# Side-chain substitutions in a nanobody against a SET domain methyltransferase

The target is a SET domain-containing protein-lysine N-methyltransferase from Ignavibacteriota, or possibly one domain of it: MKSLDKGWEDKFVIKKSKIKGAGKGVFATKEIKKGEHIGYYTGKAIKAKQLDKEPYISSLFILQITKNHFIYGEGKESNFVSFINHSNKPNAELIVSTRWKTGRIAAIRKIKPGEEIFYNYSDGYWKALEKTPG

The starting binder is a nanobody (VHH): QVQLVESGGGLVRTGGSLRLSCAASGSSDSALIFKWYRQAPGLQREWIATIFNGGFVVYASSVEGRFTGSRENEETVYLYLNNLEPEDTAVYYCEVTIVNTRESYWGQGTQVTVSS

Modelled complex:
């Protein structure tokens, strides 16, 4: 999984977030086009029965792919994508593939150099299950 | 600054049901993770459930099958307590964590009392 985004530093940098108190965030260093792939959300794959035990029960970064497939987005197996902060007015989106058991971030509009990358942490599962027009 | 309000506690008979609620305010434009805990007199606080920002819920084995957590919206969650037993008597607490900043806030708790 980590090799899928090798060379990400060409277009992105991790530095202090513009969100007060959020620590670090991910910023574009080059123009990112609408629809362009930013990166995969990497981490240890875990099953639902593991979520009630450490380290997962205490984690703020558990991405659900299916009812029984989750990605633990902290620690050694995580990547730069885990530094991307949340916003209700994002410039990127989480795209979940249940077939490939992946989560990836892609731009939803043009992102200028210097902009911080954001996606909505809450959108993936419910939008995938609801039949929302548009 | 986030403020938490729990509600829904009370006195019920063995076998009864309650719905607890936890509402966070002052957390606009934030991803929130909610946790439910309980504490009986003289015991350590016990984790019961986590309601993640995506809406999935994880339960402690002691309550799985009887308690159901749900998320109404970004700032409000419920805990449905079914088939209550006297051993479920406790003060029930809600904790909210702002994912971006990792800051956590606690409510003051709501008393649940289950009579024989």
């Amino acid at each position: 999984m980590k090799s899928l985004d090798k060379g990400w530093e060409d277009k992105f940098v991790i530095k202090k977030s513009k969100i007060k108190g959020a620590g670090k965030g991910v910023f574009a260093t080059k123009e990112i086009k609408k629809g362009e792939h930013i990166g995969y959300y990497t981490g240890k794959a875990i099953k639902a029965k593991q979520l009630d035990k450490e380290p997962y029960i205490s984690s703020l970064f558990i991405l659900q792919i299916t009812k029984n497939h989750f990605i633990y987005g902290e620690g050694k197996e995580s990547n730069f994508v885990s530094f991307i902060n949340h916003s209700n007015k994002p410039n990127a989106e989480l795209i979940v593939s249940t077939r490939w058991k992946t989560g990836r971030i892609a731009a939803i509009r043009k992102i200028k150099p210097g902009e911080e990358i954001f996606y909505n942490y809450s959108d993936g599962y419910w939008k995938a299950l609801e039949k929302t027009p548009g | 600054q986030v403020q938490l309000v729990e509600s829904g506690g009370g006195l019920v008979r063995t076998g009864g049901s309650l719905r607890l609620s936890c509402a966070a305010s002052g957390s606009s434009d934030s991803a929130l993770i909610f946790k439910w805990y309980r504490q009986a007199p003289g015991l350590q606080r016990e984790w019961i459930a986590t309601i993640f920002n995506g809406g999935f819920v994880v339960y402690a084995s002691s309550v799985e099958g009887r308690f159901t957590g749900s998320r109404e919206n970004e700032e409000t969650v419920y805990l449905y307590l079914n088939n209550l037993e006297p051993e479920d008597t406790a003060v029930y607490y809600c904790e909210v964590t702002i994912v971006n900043t990792r800051e956590s806030y606690w409510g003051q708790g709501t008393q649940v009392t289950v009579s024989s």

The site combines helical target residues, including Leu51, Ile57, Ser122 and Tyr125, with strand residues Ile62, Gln64 and Phe70 and loops bearing Gly21, Ser59, Leu60, His86, Asn88 and Tyr121. Numbering is sequential along each chain and follows no antibody scheme. All complexes are modeled, and all binding outcomes are predictions drawn from them, not measurements.

## 1. p.Ser28Glu and p.Asn53Val

In the binder, CDR1 Ser28 has no stable target contact, while CDR2 Asn53 hydrogen-bonds to the backbone of target Tyr121 and, through its own backbone, to Ser122. Modeled together, the substitutions appear to enhance binding, and the variant becomes the running best. Glu28 remains unengaged, whereas Val53 rests against target Tyr121 and Ser122. This nonpolar packing is the likelier cause, although the trial does not separate the two changes.

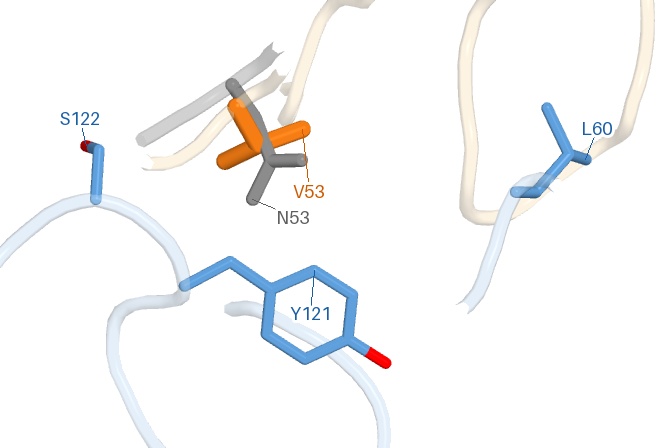
The p.Asn53Val site, with the old side chain gray, the new one orange, and target Leu60, Tyr121 and Ser122 blue. In every panel, a dashed line is a polar contact in that particular model; the text counts only contacts that most of the models share.

## 2. p.Ala31Asp and p.Thr50Ser

CDR1 Ala31 sits against target His86 and Tyr121, and CDR2 Thr50 grazes target Ile57. In predicted binding, this variant is severely impaired. It cannot be placed reliably on the target. Burying a carboxylate against two rings may be costly, but Ser50 could also contribute.

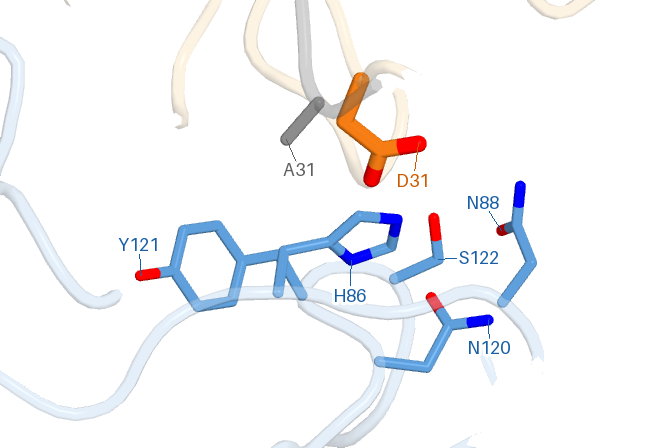
The p.Ala31Asp site with target His86, Asn88, Asn120, Tyr121 and Ser122.

## 3. p.Gly55Leu

CDR2 Gly55 makes no persistent target contact. For the leucine variant, computed affinity holds roughly steady, and glycine is kept. Leu55 reaches target Trp126, and binder Asn100 gains packing against target His86, so added contact alone is apparently insufficient.

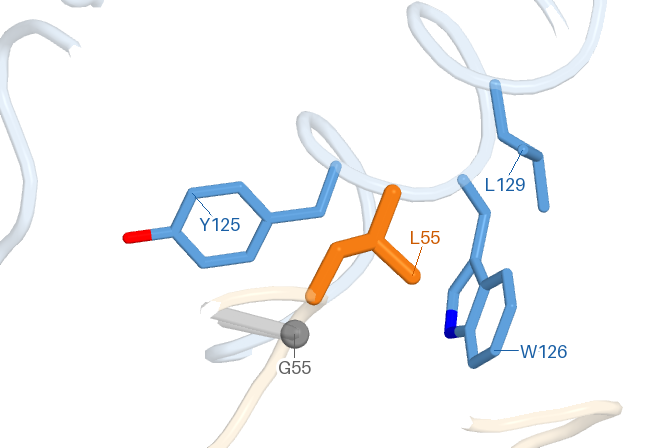
The p.Gly55Leu site with target Tyr125, Trp126 and Leu129.

## 4. p.Thr97Phe

CDR3 Thr97 lies against target Leu60. Phenylalanine is modeled here, and it appears to impair binding. Phe97 meets the same leucine and nothing new, suggesting that the ring adds bulk the site cannot use.

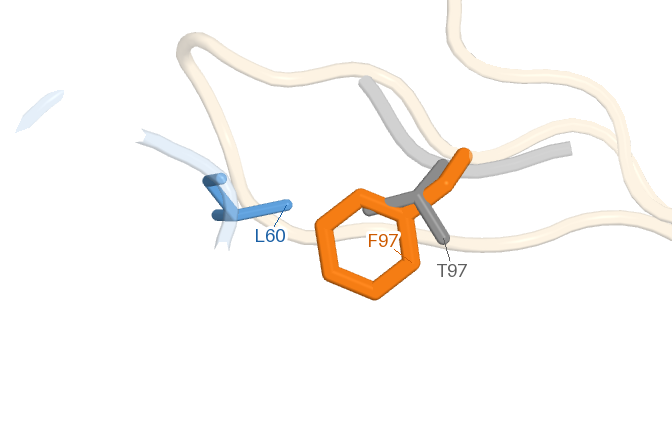
The p.Thr97Phe site with target Leu60.

## 5. p.Phe52Arg

CDR2 Phe52 contacts target Ile62. With arginine, predicted binding is improved, and the substitution joins the running best. Arg52 retains that contact and hydrogen-bonds to the backbone of target Ser59, although binder Phe56 loses contact with target Gln64. Arginine probably serves twice, its aliphatic stem packing while its guanidinium group reaches a backbone carbonyl.

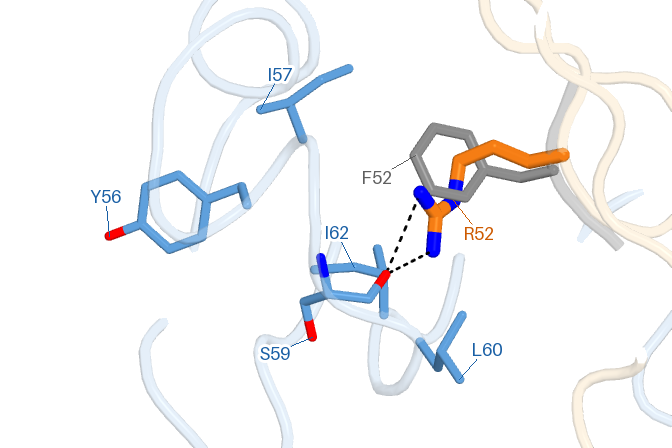
The p.Phe52Arg site with target Tyr56, Ile57, Ser59, Leu60 and Ile62.

## 6. p.Phe56Trp

CDR2 Phe56 now nestles among target Leu51, Phe70 and Tyr125. For the tryptophan variant, predicted affinity declines. Trp56 keeps these partners, adds target Ile62 and Gln64, and hydrogen-bonds to the latter. The contacts do not explain the loss.

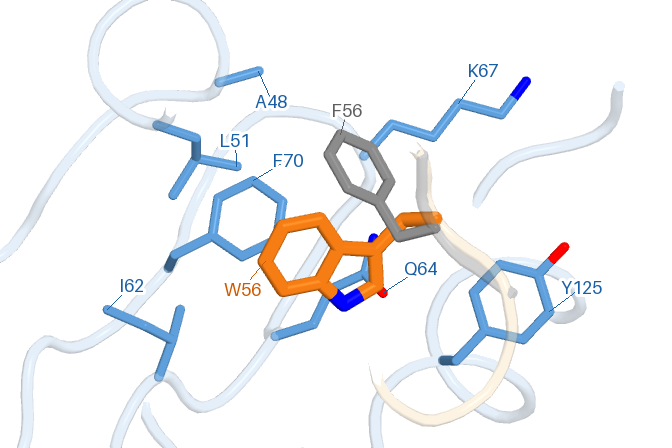
The p.Phe56Trp site with target residues including Leu51, Ile62, Gln64, Phe70 and Tyr125.

## 7. p.Arg52Tyr and p.Val53Asn

Binder Arg52 engages target Ser59 and Ile62, while its neighbor Val53 covers target Tyr121 and Ser122. In the model, replacing both appears to weaken binding. Tyr52 keeps only target Ile62 and Asn53 only target Tyr121, though binder Phe56 gains target Ile62 and Gln64. Loss of the backbone hydrogen bond, of the valine packing, or of both may be responsible.

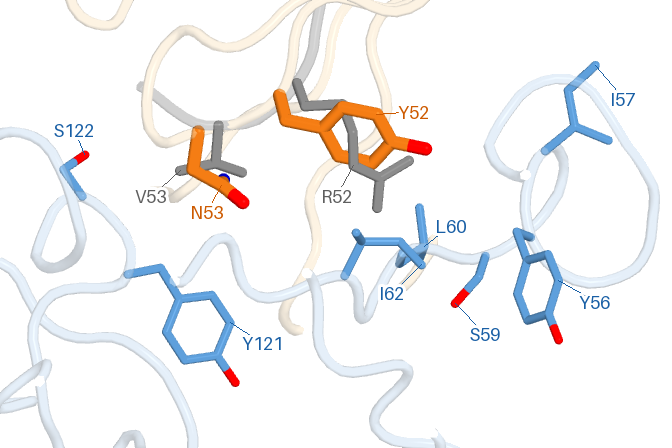
The p.Arg52Tyr and p.Val53Asn sites with target residues including Ser59, Ile62, Tyr121 and Ser122.

## 8. p.Val53Ile

This substitution adds one carbon to binder Val53, which touches target Tyr121 and Ser122. Predicted binding is essentially unchanged, and valine stays. Ile53 has the same partners, suggesting that either β-branched hydrophobic residue suits this surface.

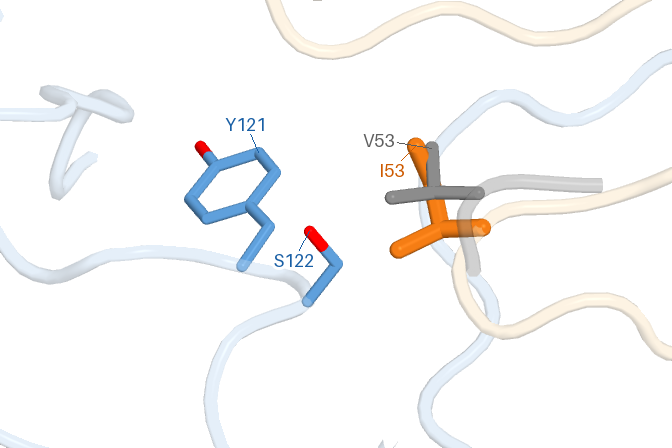
The p.Val53Ile site with target Tyr121 and Ser122.

## 9. p.Ala31Tyr

Binder Ala31 presents only a methyl side chain to target His86 and Tyr121. For the tyrosine variant, computed affinity declines sharply. Tyr31 touches the same residues, and binder Arg52 even gains a hydrogen bond to the backbone of target Tyr56. The contacts leave the decline unexplained, but a space too small for larger side chains would fit both this result and trial 2.

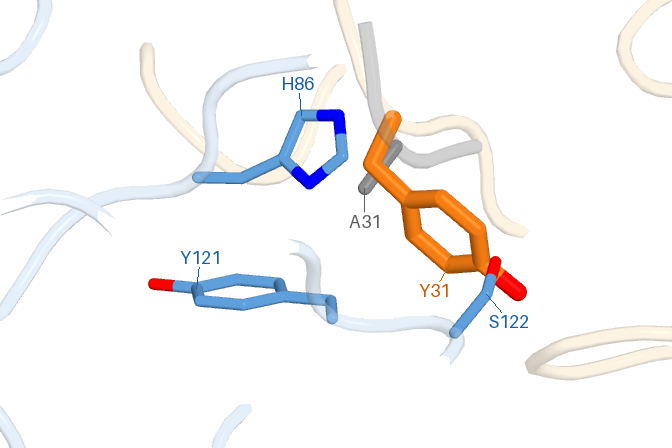
The p.Ala31Tyr site with target His86, Tyr121 and Ser122.

## 10. p.Asp29Trp and p.Thr97Leu

CDR1 Asp29 lies against target Asn88 and hydrogen-bonds to its backbone and side chain, while binder Thr97 contacts target Leu60. The modeled pair appears to impair binding greatly. Trp29 leans on target Asn88 and Lys89 without hydrogen bonding, Leu97 still meets target Leu60, and binder Phe56 regains target Gln64. The lost polar interactions may matter, as may extra bulk at position 97, in keeping with trial 4.

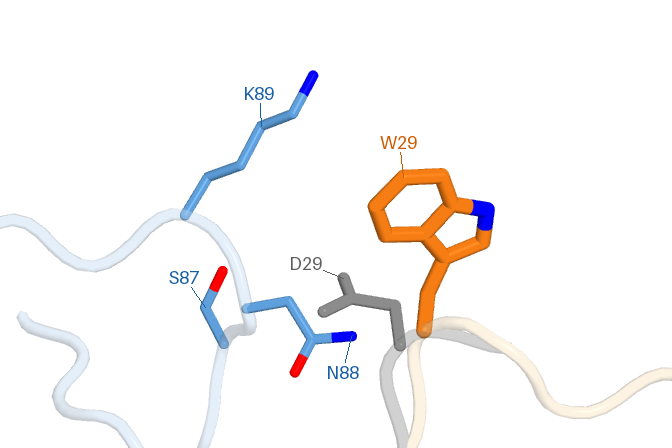
The p.Asp29Trp site with target Ser87, Asn88 and Lys89.

## 11. p.Asp29Glu and p.Val58Ala

Binder Asp29 is bonded to target Asn88, and CDR2 Val58 spans target Leu51 and Asp52. In predicted binding, the double variant is strongly impaired. Glu29 holds no stable contact and Ala58 keeps only target Leu51, although binder Arg52 gains a hydrogen bond to the backbone of target Tyr56. Both substitutions remove interactions, so either could contribute.

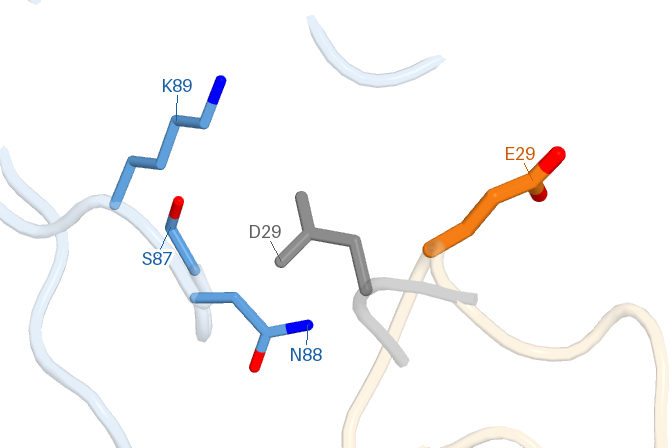
The p.Asp29Glu site in the double variant, with target Ser87, Asn88 and Lys89.

## 12. p.Gly54Arg

CDR2 Gly54 only brushes target Ser122, Tyr125 and Trp126. For the arginine variant, expected affinity declines. Arg54 hydrogen-bonds to the backbones of target Tyr121 and Asp123 and lies along Tyr125, which does not account for a loss. The binder loop may depend on a conformation that glycine adopts more easily.

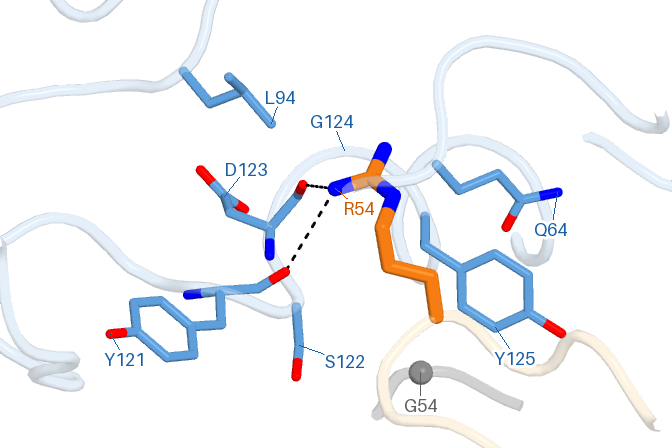
The p.Gly54Arg site with target residues including Tyr121, Ser122, Asp123 and Tyr125.

## 13. p.Ser30Gly and p.Arg52Asn

CDR1 Ser30 skims target His86 and Asn88, while binder Arg52 bridges target Ser59 and Ile62. When modeled, this combination appears to weaken binding severely. Gly30 keeps a marginal contact with target His86, and Asn52 has no lasting partner, though binder Phe56 picks up target Ile62 and Gln64. Asparagine is probably too short to replace arginine, and glycine may also loosen CDR1.

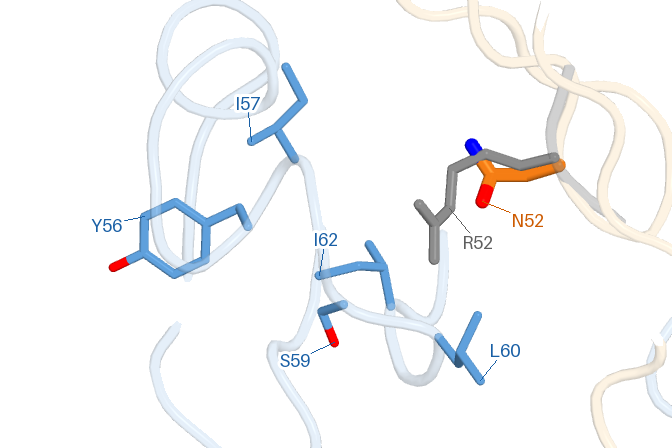
The p.Arg52Asn site with target Tyr56, Ile57, Ser59, Leu60 and Ile62.

## 14. p.Arg102Gly

CDR3 Arg102 lies across target Leu60 and Phe61. With glycine, predicted binding is improved, and this variant becomes the running best. Gly102 scarcely reaches target Leu60, so the contacts do not explain the gain. Removing a bulky, charged group from a hydrophobic surface may help, as may greater freedom in the CDR3 backbone.

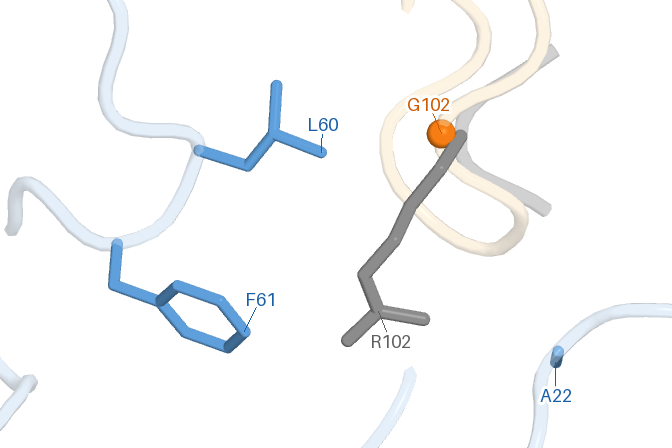
The p.Arg102Gly site with target Ala22, Leu60 and Phe61.

## 15. p.Asp29Glu

In the running best, Asp29 hydrogen-bonds to the backbone of target Asn88. For the glutamate variant, computed affinity declines. Glu29 makes only glancing contact with target His86 through Lys89, although binder Glu74 gains a hydrogen bond to target Ser122. Because charge is conserved, the extra methylene probably misplaces the carboxylate.

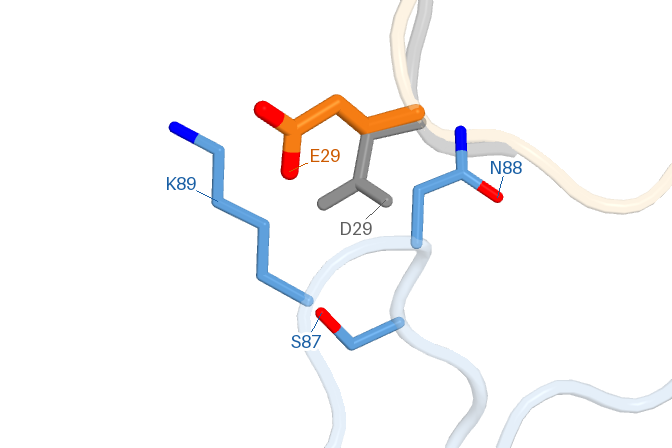
The p.Asp29Glu site with target Ser87, Asn88 and Lys89.

## 16. p.Asp29Leu

Binder Asp29, bonded to the backbone of target Asn88, is exchanged for a nonpolar residue of similar shape. The modeled substitution appears to impair binding. Leu29 merely grazes that asparagine, and its side chain cannot accept a hydrogen bond. Together with trial 15, this suggests that both polarity and length matter.

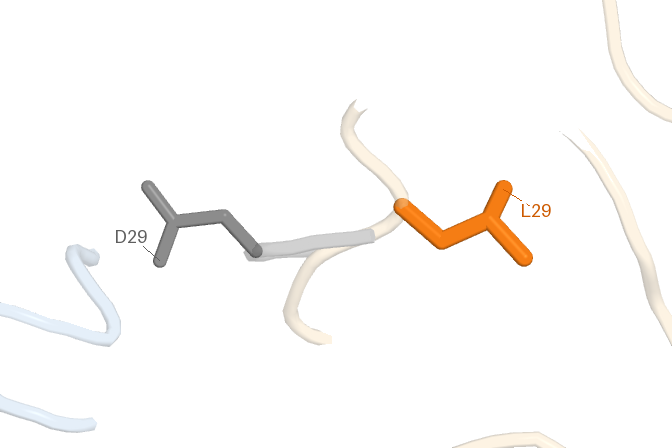
The p.Asp29Leu site, with the old binder superposed on the new pose and no target residue near enough to draw.

## The resulting design

The best design overall comes from trial 14 and carries p.Ser28Glu, p.Phe52Arg, p.Asn53Val and p.Arg102Gly. It is predicted to bind far better than the starting nanobody, and its interface is modeled with confidence.

Its sequence is: QVQLVESGGGLVRTGGSLRLSCAASGSEDSALIFKWYRQAPGLQREWIATIRVGGFVVYASSVEGRFTGSRENEETVYLYLNNLEPEDTAVYYCEVTIVNTGESYWGQGTQVTVSS

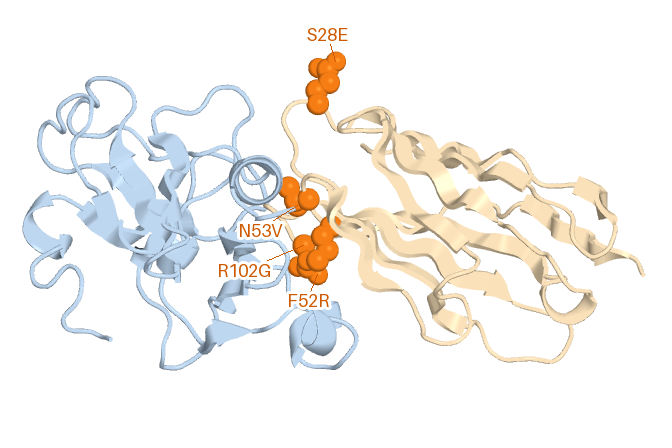
The whole final complex, with the target pale blue, the binder pale orange, and side chains that differ from the start as orange spheres.

## What the predictions favor

In CDR1, the predictions favor a short hydrogen-bond acceptor, Asp29, at the backbone of target Asn88, and a small Ala31 against target His86 and Tyr121. In CDR2, they favor a long donor, Arg52, that reaches target Ser59 while packing against Ile62. Valine and isoleucine serve about equally at binder position 53, glycine is preferred to arginine at 54, and phenylalanine is preferred to tryptophan at 56. In CDR3, threonine fares better than phenylalanine at 97, and glycine better than arginine at 102.

Binder Trp47 and Val58 cover the target surface around Asp52 and Ile57, while binder Val99, Asn100 and Thr101 meet target Tyr121, His86 and Gly21, respectively. None of these is varied alone, so their preferences remain open.

The predictions argue against lengthening Asp29 or making it nonpolar, enlarging Ala31, and adding bulk merely to gain contacts. This target appears to reward well-placed hydrogen bonds to its loop backbones, supported by side chains no larger than the site requires.